The target is an FeS cluster biogenesis domain-containing protein from Enterococcus, and the sequence here may be just one domain of it. The site is a patch of strands bordered by loops and helices, and the binder is a nanobody of 116 residues.

Target sequence: MELSISSEAQAVIQAKLKTGDRLLLDNEDGHGPFVDHAVSCQLNSGFRLLLVSEAIDAELLADYSIQLPTEIGPVFVKPSGTFLLDAVNCLMIEPSYKRLQLKSDGGILSPNIPIIRKEREDIG

Starting nanobody: EVQLVESGGGLVQAGGSLRLSCAASGSLSGVSFEGWYRQAPGKQRVVVASITSEGSIFYSNSVKGRFTISRDNAKNTVYLQMNSLKPEDTAVYYCWLMKRTFRDYWGQGTQVTVSS

In silico complex, binder last:
């Protein structure tokens, strides 16, 4: 299982990164420390890219045990998220709306990936 | 706790080769990733190559076929063999190590300059 990030997507993501951030490609399955309860009734396969501050304790990230090397460093995924990915996946910038999109050799997996920062205050 | 020391940087003509070394010392249990980043002037630090504790290797597209990462476990040393160097490869190269606890360690950086 591979994840690449296009040059344009790298620039967009890196502009939002701070030193020490961890990158999570997060499937919203109703589990983990970053659950958005407003979407839990669907329990479907939306993806978010989480930029997680180094101030958040690593123990809270333990569920993100799958490690994918990329052009901008490791990206972490929950095991449940791997069932939603193909063998070869790419984060890219969609040209019409300039939004981050997840694609695979099988097509578009997620047409819009929001980029969301998580600070220590966001967990309580 | 972990110390990383890079060596092997320098000035080289385009088309030439360099070999970078990163010697790791200290508490080396729980390593998940080792590798090399680079930072060109005015740009952000990006991955060049990495190797996981399971032996999976990643290369950025800009270096595939030209650079080779390898690891000598007996010496706790990671190497980057850089062939067919281009002026675009000019950067400070940083050795990097991550543990399964998500903790990062960085070397001080070594300058690589490729003249045309």

All structures and binding outcomes here are computational estimates, and none has been measured. Residues are numbered sequentially along each chain, not by an antibody scheme. Each round edits the working design, the best nanobody so far. At the outset, that design has no reliably predicted position on the target.

Problem 1. What does arginine in place of Ser50 do? This CDR2 serine has no dependable contacts.

Solution. The edit is predicted to be harmful and is dropped. The nanobody's placement stays uncertain, so contacts cannot explain the result.

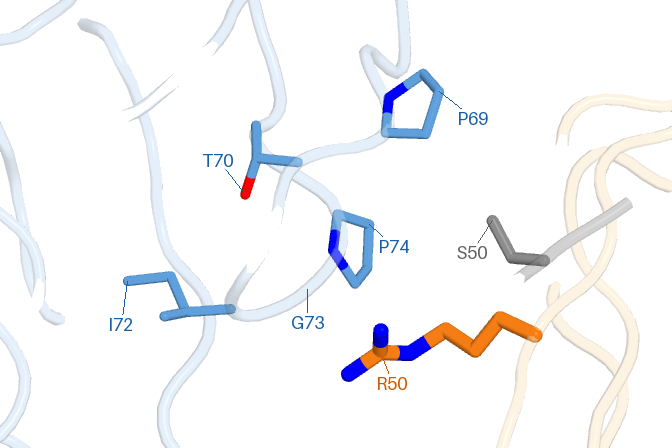
Arginine in place of Ser50 near target Pro69, Ile72 and Pro74, with the old side chain gray, the new one orange and target residues blue. These views use one predicted model apiece and draw its polar contacts as dashes; the text goes by what most predictions agree on, which may be fewer bonds.

Problem 2. Phe33, in CDR1, also has no established partner. How does tryptophan fare in its place?

Solution. This variant is expected to be a weaker binder, and Phe33 stays. The larger ring brings no settled binding mode from which to read a reason.

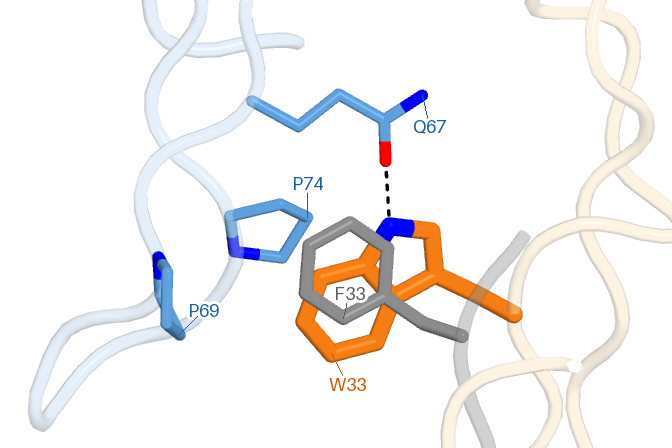
Tryptophan in place of Phe33, with target Gln67, Pro69 and Pro74.

Problem 3. What comes of phenylalanine in place of Thr101, a CDR3 residue whose contacts are undefined?

Solution. The edit is expected to reduce affinity and is set aside. The complex remains too uncertain to say why.

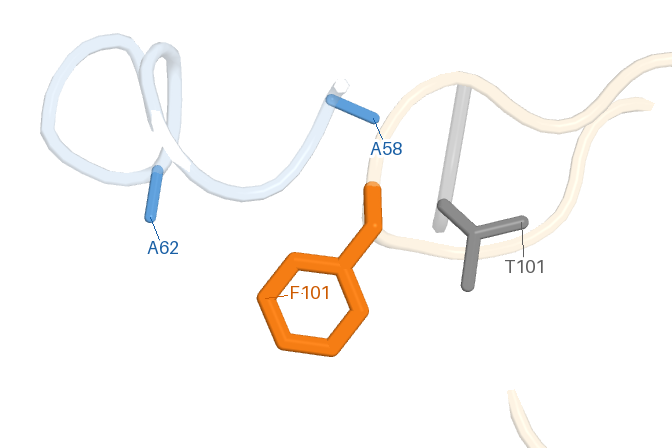
Phenylalanine in place of Thr101, with target Ala58 and Ala62.

Problem 4. Ser50 still has no assigned contacts. What happens with asparagine in its place?

Solution. Asparagine is predicted to be damaging, so serine remains. No trustworthy interface emerges, and the cause is unclear.

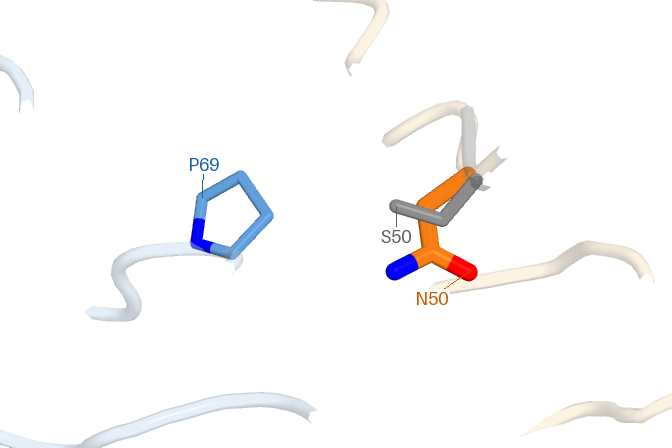
Asparagine in place of Ser50, with target Pro69.

Problem 5. What is the effect of isoleucine in place of Phe33 together with leucine in place of Ser56, in CDR2? Neither old residue has a defined partner.

Solution. The pair is predicted to be helpful and enters the working design, which now has a credible position on the target. Ile33 rests against target Pro69 and Pro74, and Leu56 against Pro69. Proline rings offer nonpolar surface that aliphatic side chains can cover, which probably explains the gain, though neither edit can be credited alone.

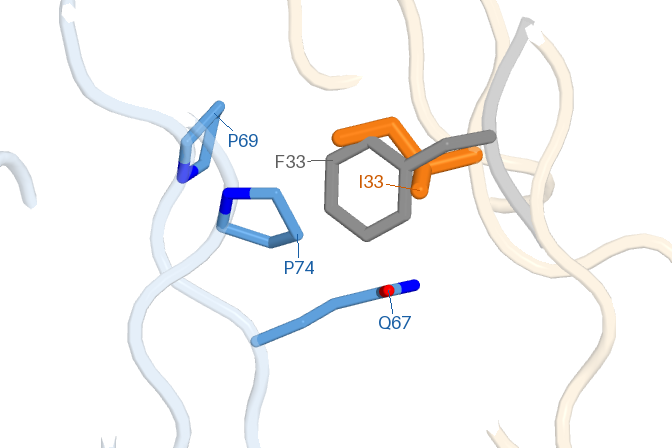
Isoleucine in place of Phe33, with target Gln67, Pro69 and Pro74.

Problem 6. Ile33 lies on target Pro69 and Pro74, while Glu54, in CDR2, grazes target Gln67. What follows from tyrosine in place of Ile33 and serine in place of Glu54?

Solution. A much weaker binder is expected, and both edits are discarded. The nanobody loses its defined placement. Tyrosine may be too bulky beside the prolines, but the serine could also be responsible.

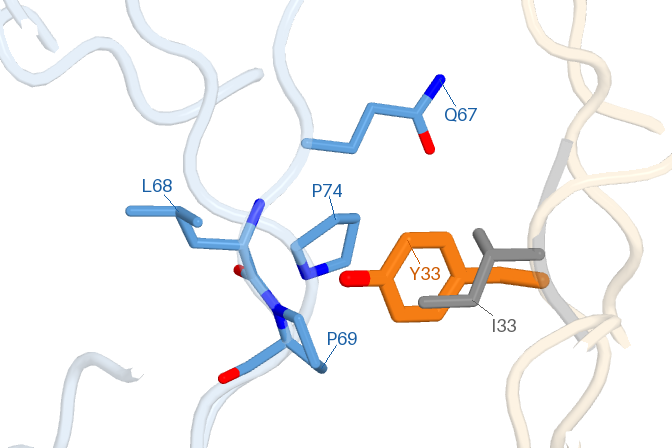
Tyrosine in place of Ile33, with target Gln67, Leu68, Pro69 and Pro74.

Problem 7. How does the design respond to lysine in place of Ile33, the residue covering target Pro69 and Pro74?

Solution. Lysine is predicted to be severely damaging, and isoleucine is retained. No reliable complex is found. A flexible, charged side chain is probably a poor cover for this nonpolar patch.

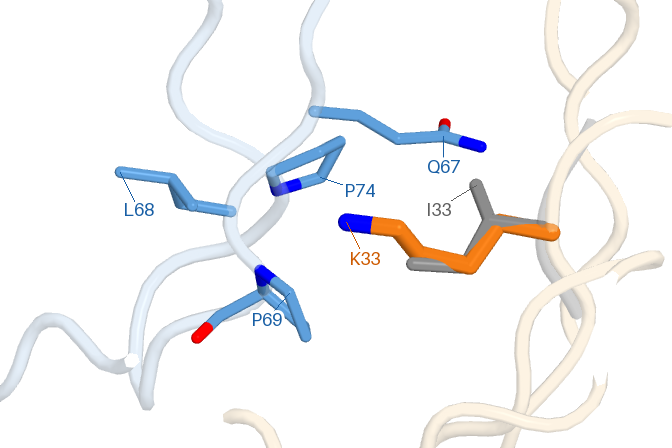
Lysine in place of Ile33, laid onto the earlier design's pose, with target Gln67, Pro69 and Pro74.

Problem 8. Ser50 just brushes target Pro69, as Glu54 does target Gln67. What results from tyrosine in place of Ser50 and proline in place of Glu54?

Solution. Together they are expected to reduce affinity and are not kept. The binding mode becomes uncertain. All three replacements of Ser50 are larger than serine, so space may be tight there, although proline could also distort CDR2.

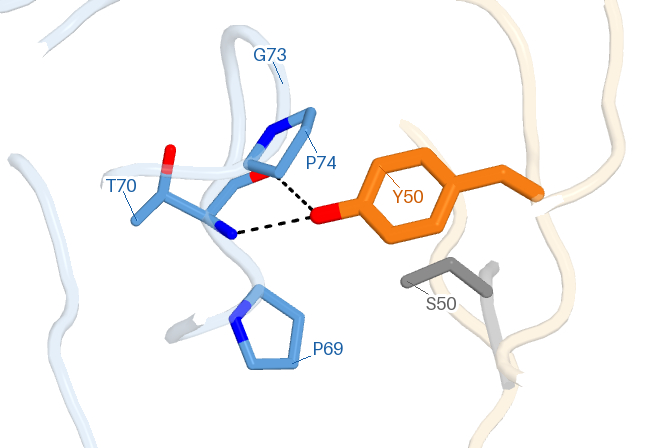
Tyrosine in place of Ser50, with target Pro69, Thr70, Gly73 and Pro74.

Problem 9. Phe58, in CDR2, lies along target Pro69, Thr70 and Glu71, and Glu54 skims target Gln67. What about histidine in place of Glu54 with leucine in place of Phe58?

Solution. The combination is predicted to be very harmful and is rejected. The nanobody no longer docks convincingly. Glu54 has now been replaced in three unfavorable pairs, so it may matter more than its faint contact suggests, but no variant isolates it.

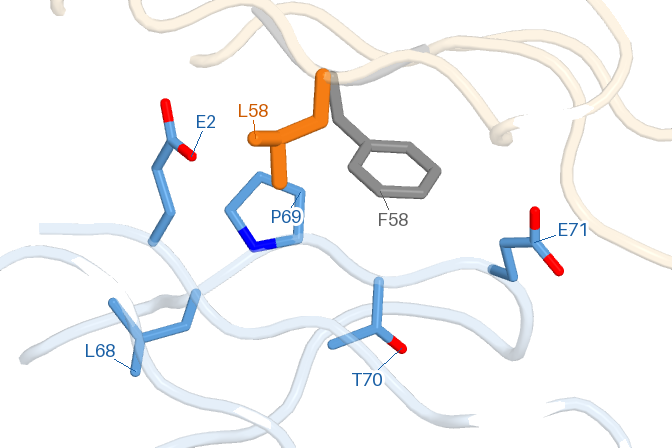
Leucine in place of Phe58, laid onto the earlier design's pose, with target Pro69, Thr70 and Glu71.

Problem 10. In CDR3, Thr101 lightly touches target Ala58, and Phe102 sits against target Arg22, Ala58, Leu61 and Phe76. What do proline in place of Thr101 and leucine in place of Phe102 do?

Solution. They are predicted to be advantageous, and both are carried forward. Pro101 meets target Ala58, Glu59 and Ala62, while Leu102 keeps Arg22, Leu61 and Phe76. The nanobody's Arg100 gains a hydrogen bond to the backbone of target Ser65, and its Arg103 forms a salt bridge with target Asp57 and leans on Ala58. A stiffer loop with a smaller hydrophobic residue may fit the target's helix better, though the two contributions cannot be separated.

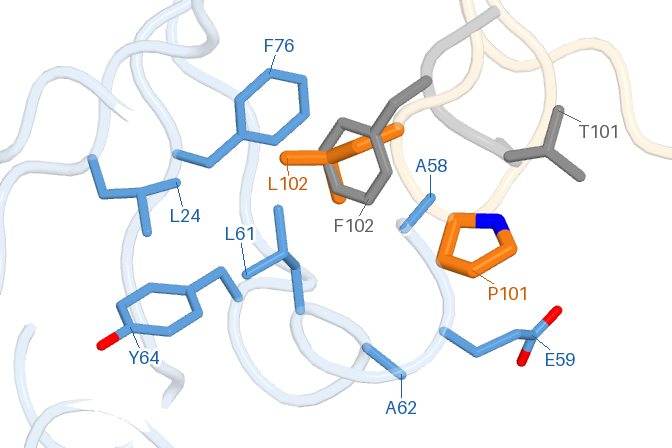
Proline in place of Thr101 and leucine in place of Phe102, with target Ala58, Glu59, Leu61, Ala62 and Phe76.

Problem 11. The backbone of Ser32, in CDR1, hydrogen bonds to target Gln67, and Pro101 contacts target Ala58, Glu59 and Ala62. What happens with leucine in place of each?

Solution. Affinity is expected to fall sharply, so the working design is unchanged. The model gives no dependable interface. Leucine might crowd Gln67 at one position or loosen CDR3 at the other.

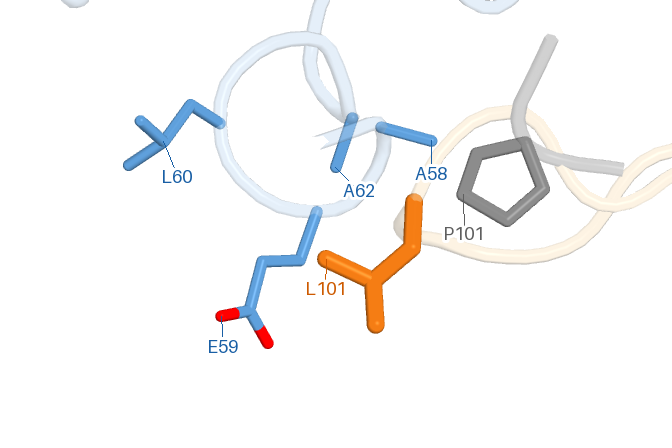
Leucine in place of Pro101, with target Ala58, Glu59, Leu60 and Ala62.

Problem 12. Asp104, in CDR3, makes no lasting contact with the target. What does asparagine in its place do?

Solution. This edit is expected to enhance affinity greatly and is adopted. Asn104 hydrogen bonds to the backbone of target Gly20 and to target Glu54. The nanobody's Arg45 now reaches target Thr19 and its Leu102 reaches target Tyr64, while Pro101 leaves target Ala58. Aspartate was probably repelled by the target's glutamate, whereas the similarly sized amide is neutral and can donate hydrogen bonds.

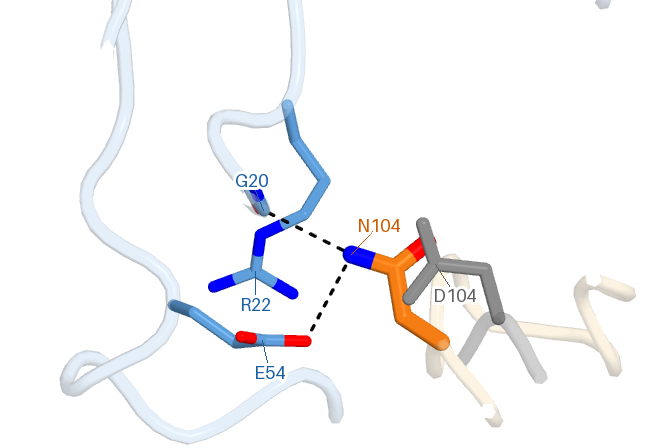
Asparagine in place of Asp104, with target Gly20, Arg22 and Glu54.

Problem 13. Ser32 now hydrogen bonds to target Gln67 through both backbone and side chain, and Thr52, in CDR2, rests on target Pro69. How do aspartate in place of Ser32 and isoleucine in place of Thr52 fare?

Solution. The variant is expected to be a far weaker binder and is abandoned. Asp32 holds no steady contact, and Ile52 leaves Pro69 and only grazes Gln67. Losing both the hydrogen bonds and the proline contact is a plausible cause, with each edit's share unknown.

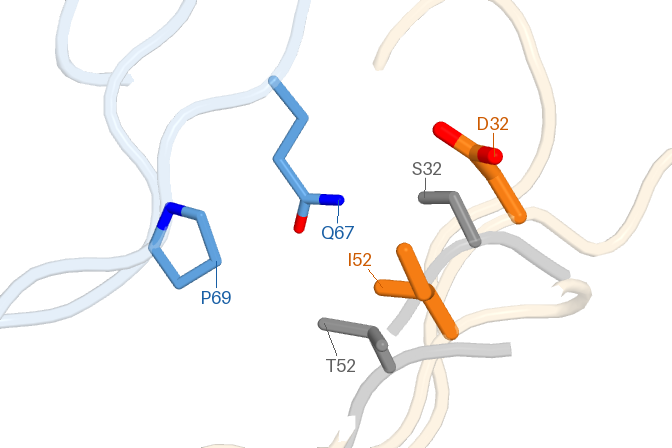
Aspartate in place of Ser32 and isoleucine in place of Thr52, with target Gln67 and Pro69.

Problem 14. Asn104 bonds to target Glu54 and the backbone of target Gly20. What is the effect of glutamine in its place?

Solution. Glutamine is predicted to be tolerated, with no clear gain, so asparagine stays. Gln104 makes the same hydrogen bonds, although Leu102 loses touch with target Tyr64. The neutral amide seems to matter more than its exact reach.

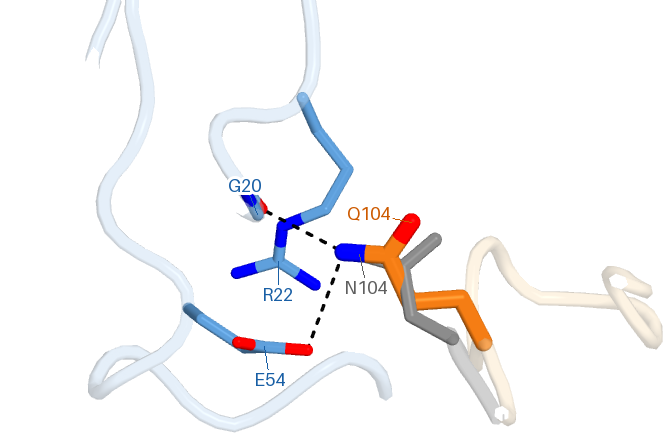
Glutamine in place of Asn104, with target Gly20, Arg22 and Glu54.

Problem 15. Phe58 now lies against target Pro69 and Thr70. What comes of threonine in its place?

Solution. A stronger binder is expected, and threonine joins the working design. Thr58 touches only target Thr70, while the nanobody's Leu56 regains contact with target Pro69. The smaller residue may let CDR2 settle closer. The aromatic ring is evidently dispensable, so its removal alone is unlikely to explain round 9.

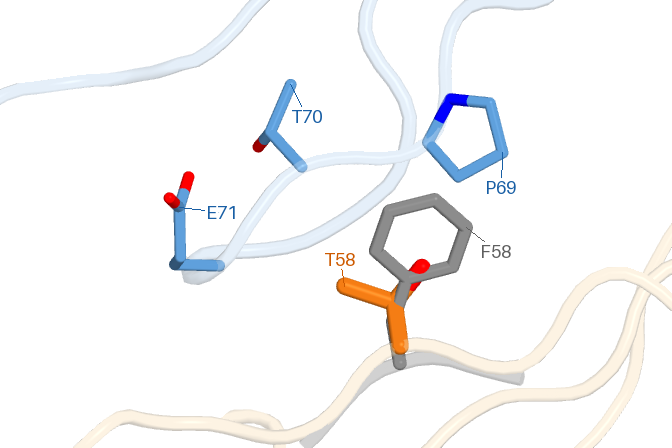
Threonine in place of Phe58, with target Pro69, Thr70 and Glu71.

Problem 16. Trp96, at the base of CDR3, presses on target Pro74. What does isoleucine in its place do?

Solution. The edit is predicted to be highly damaging, and tryptophan is kept. The nanobody's position becomes uncertain again. The broad indole ring probably covers the proline, and may brace CDR3, in a way isoleucine cannot.

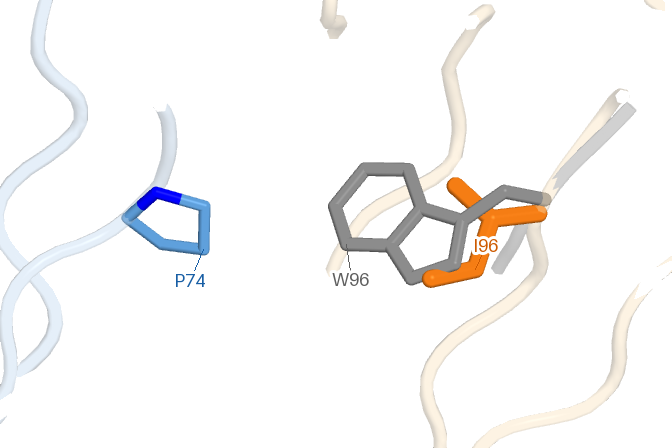
Isoleucine in place of Trp96, laid onto the earlier design's pose, with target Pro74.

The best design overall comes from round 15 and carries Ile33, Leu56, Thr58, Pro101, Leu102 and Asn104. It has a confidently modelled interface and is expected to be a much stronger binder than the starting nanobody.

Final nanobody: EVQLVESGGGLVQAGGSLRLSCAASGSLSGVSIEGWYRQAPGKQRVVVASITSEGLITYSNSVKGRFTISRDNAKNTVYLQMNSLKPEDTAVYYCWLMKRPLRNYWGQGTQVTVSS

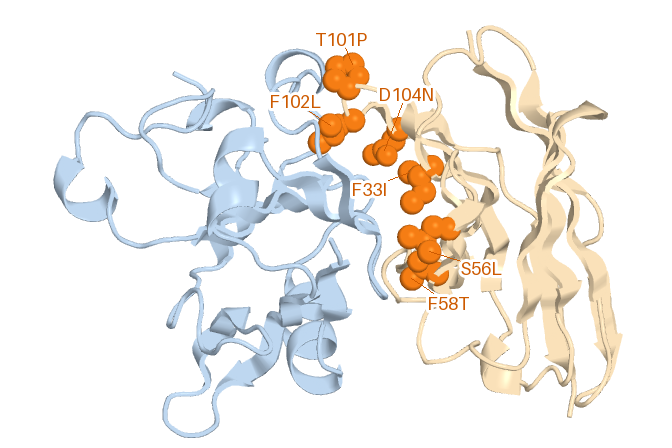
The whole final complex, with the target pale blue, the binder pale orange and the side chains that differ from the start as orange spheres.

For this target, the predictions favor nonpolar cover over its Pro69 and Pro74, supplied by the nanobody's Ile33, Leu56, Trp96 and the compact Thr52. Beside them, they favor small polar residues: Ser32 to hydrogen bond with target Gln67, and Thr58 against target Thr70.

In CDR3, the favored arrangement has Pro101 against the helix bearing target Glu59, and Leu102 among target Arg22, Leu61, Tyr64 and Phe76. Arg103, never itself varied, pairs with target Asp57 and Glu59. Position 104 does best with a neutral amide that can bond to target Gly20 and Glu54.

The predictions argue against aspartate at nanobody position 104, lysine or a large ring at 33, larger residues at 50, and trading Trp96 for isoleucine. Replacing Ser32, Thr52, Glu54 or Pro101 also looks risky, though that evidence comes only from paired edits.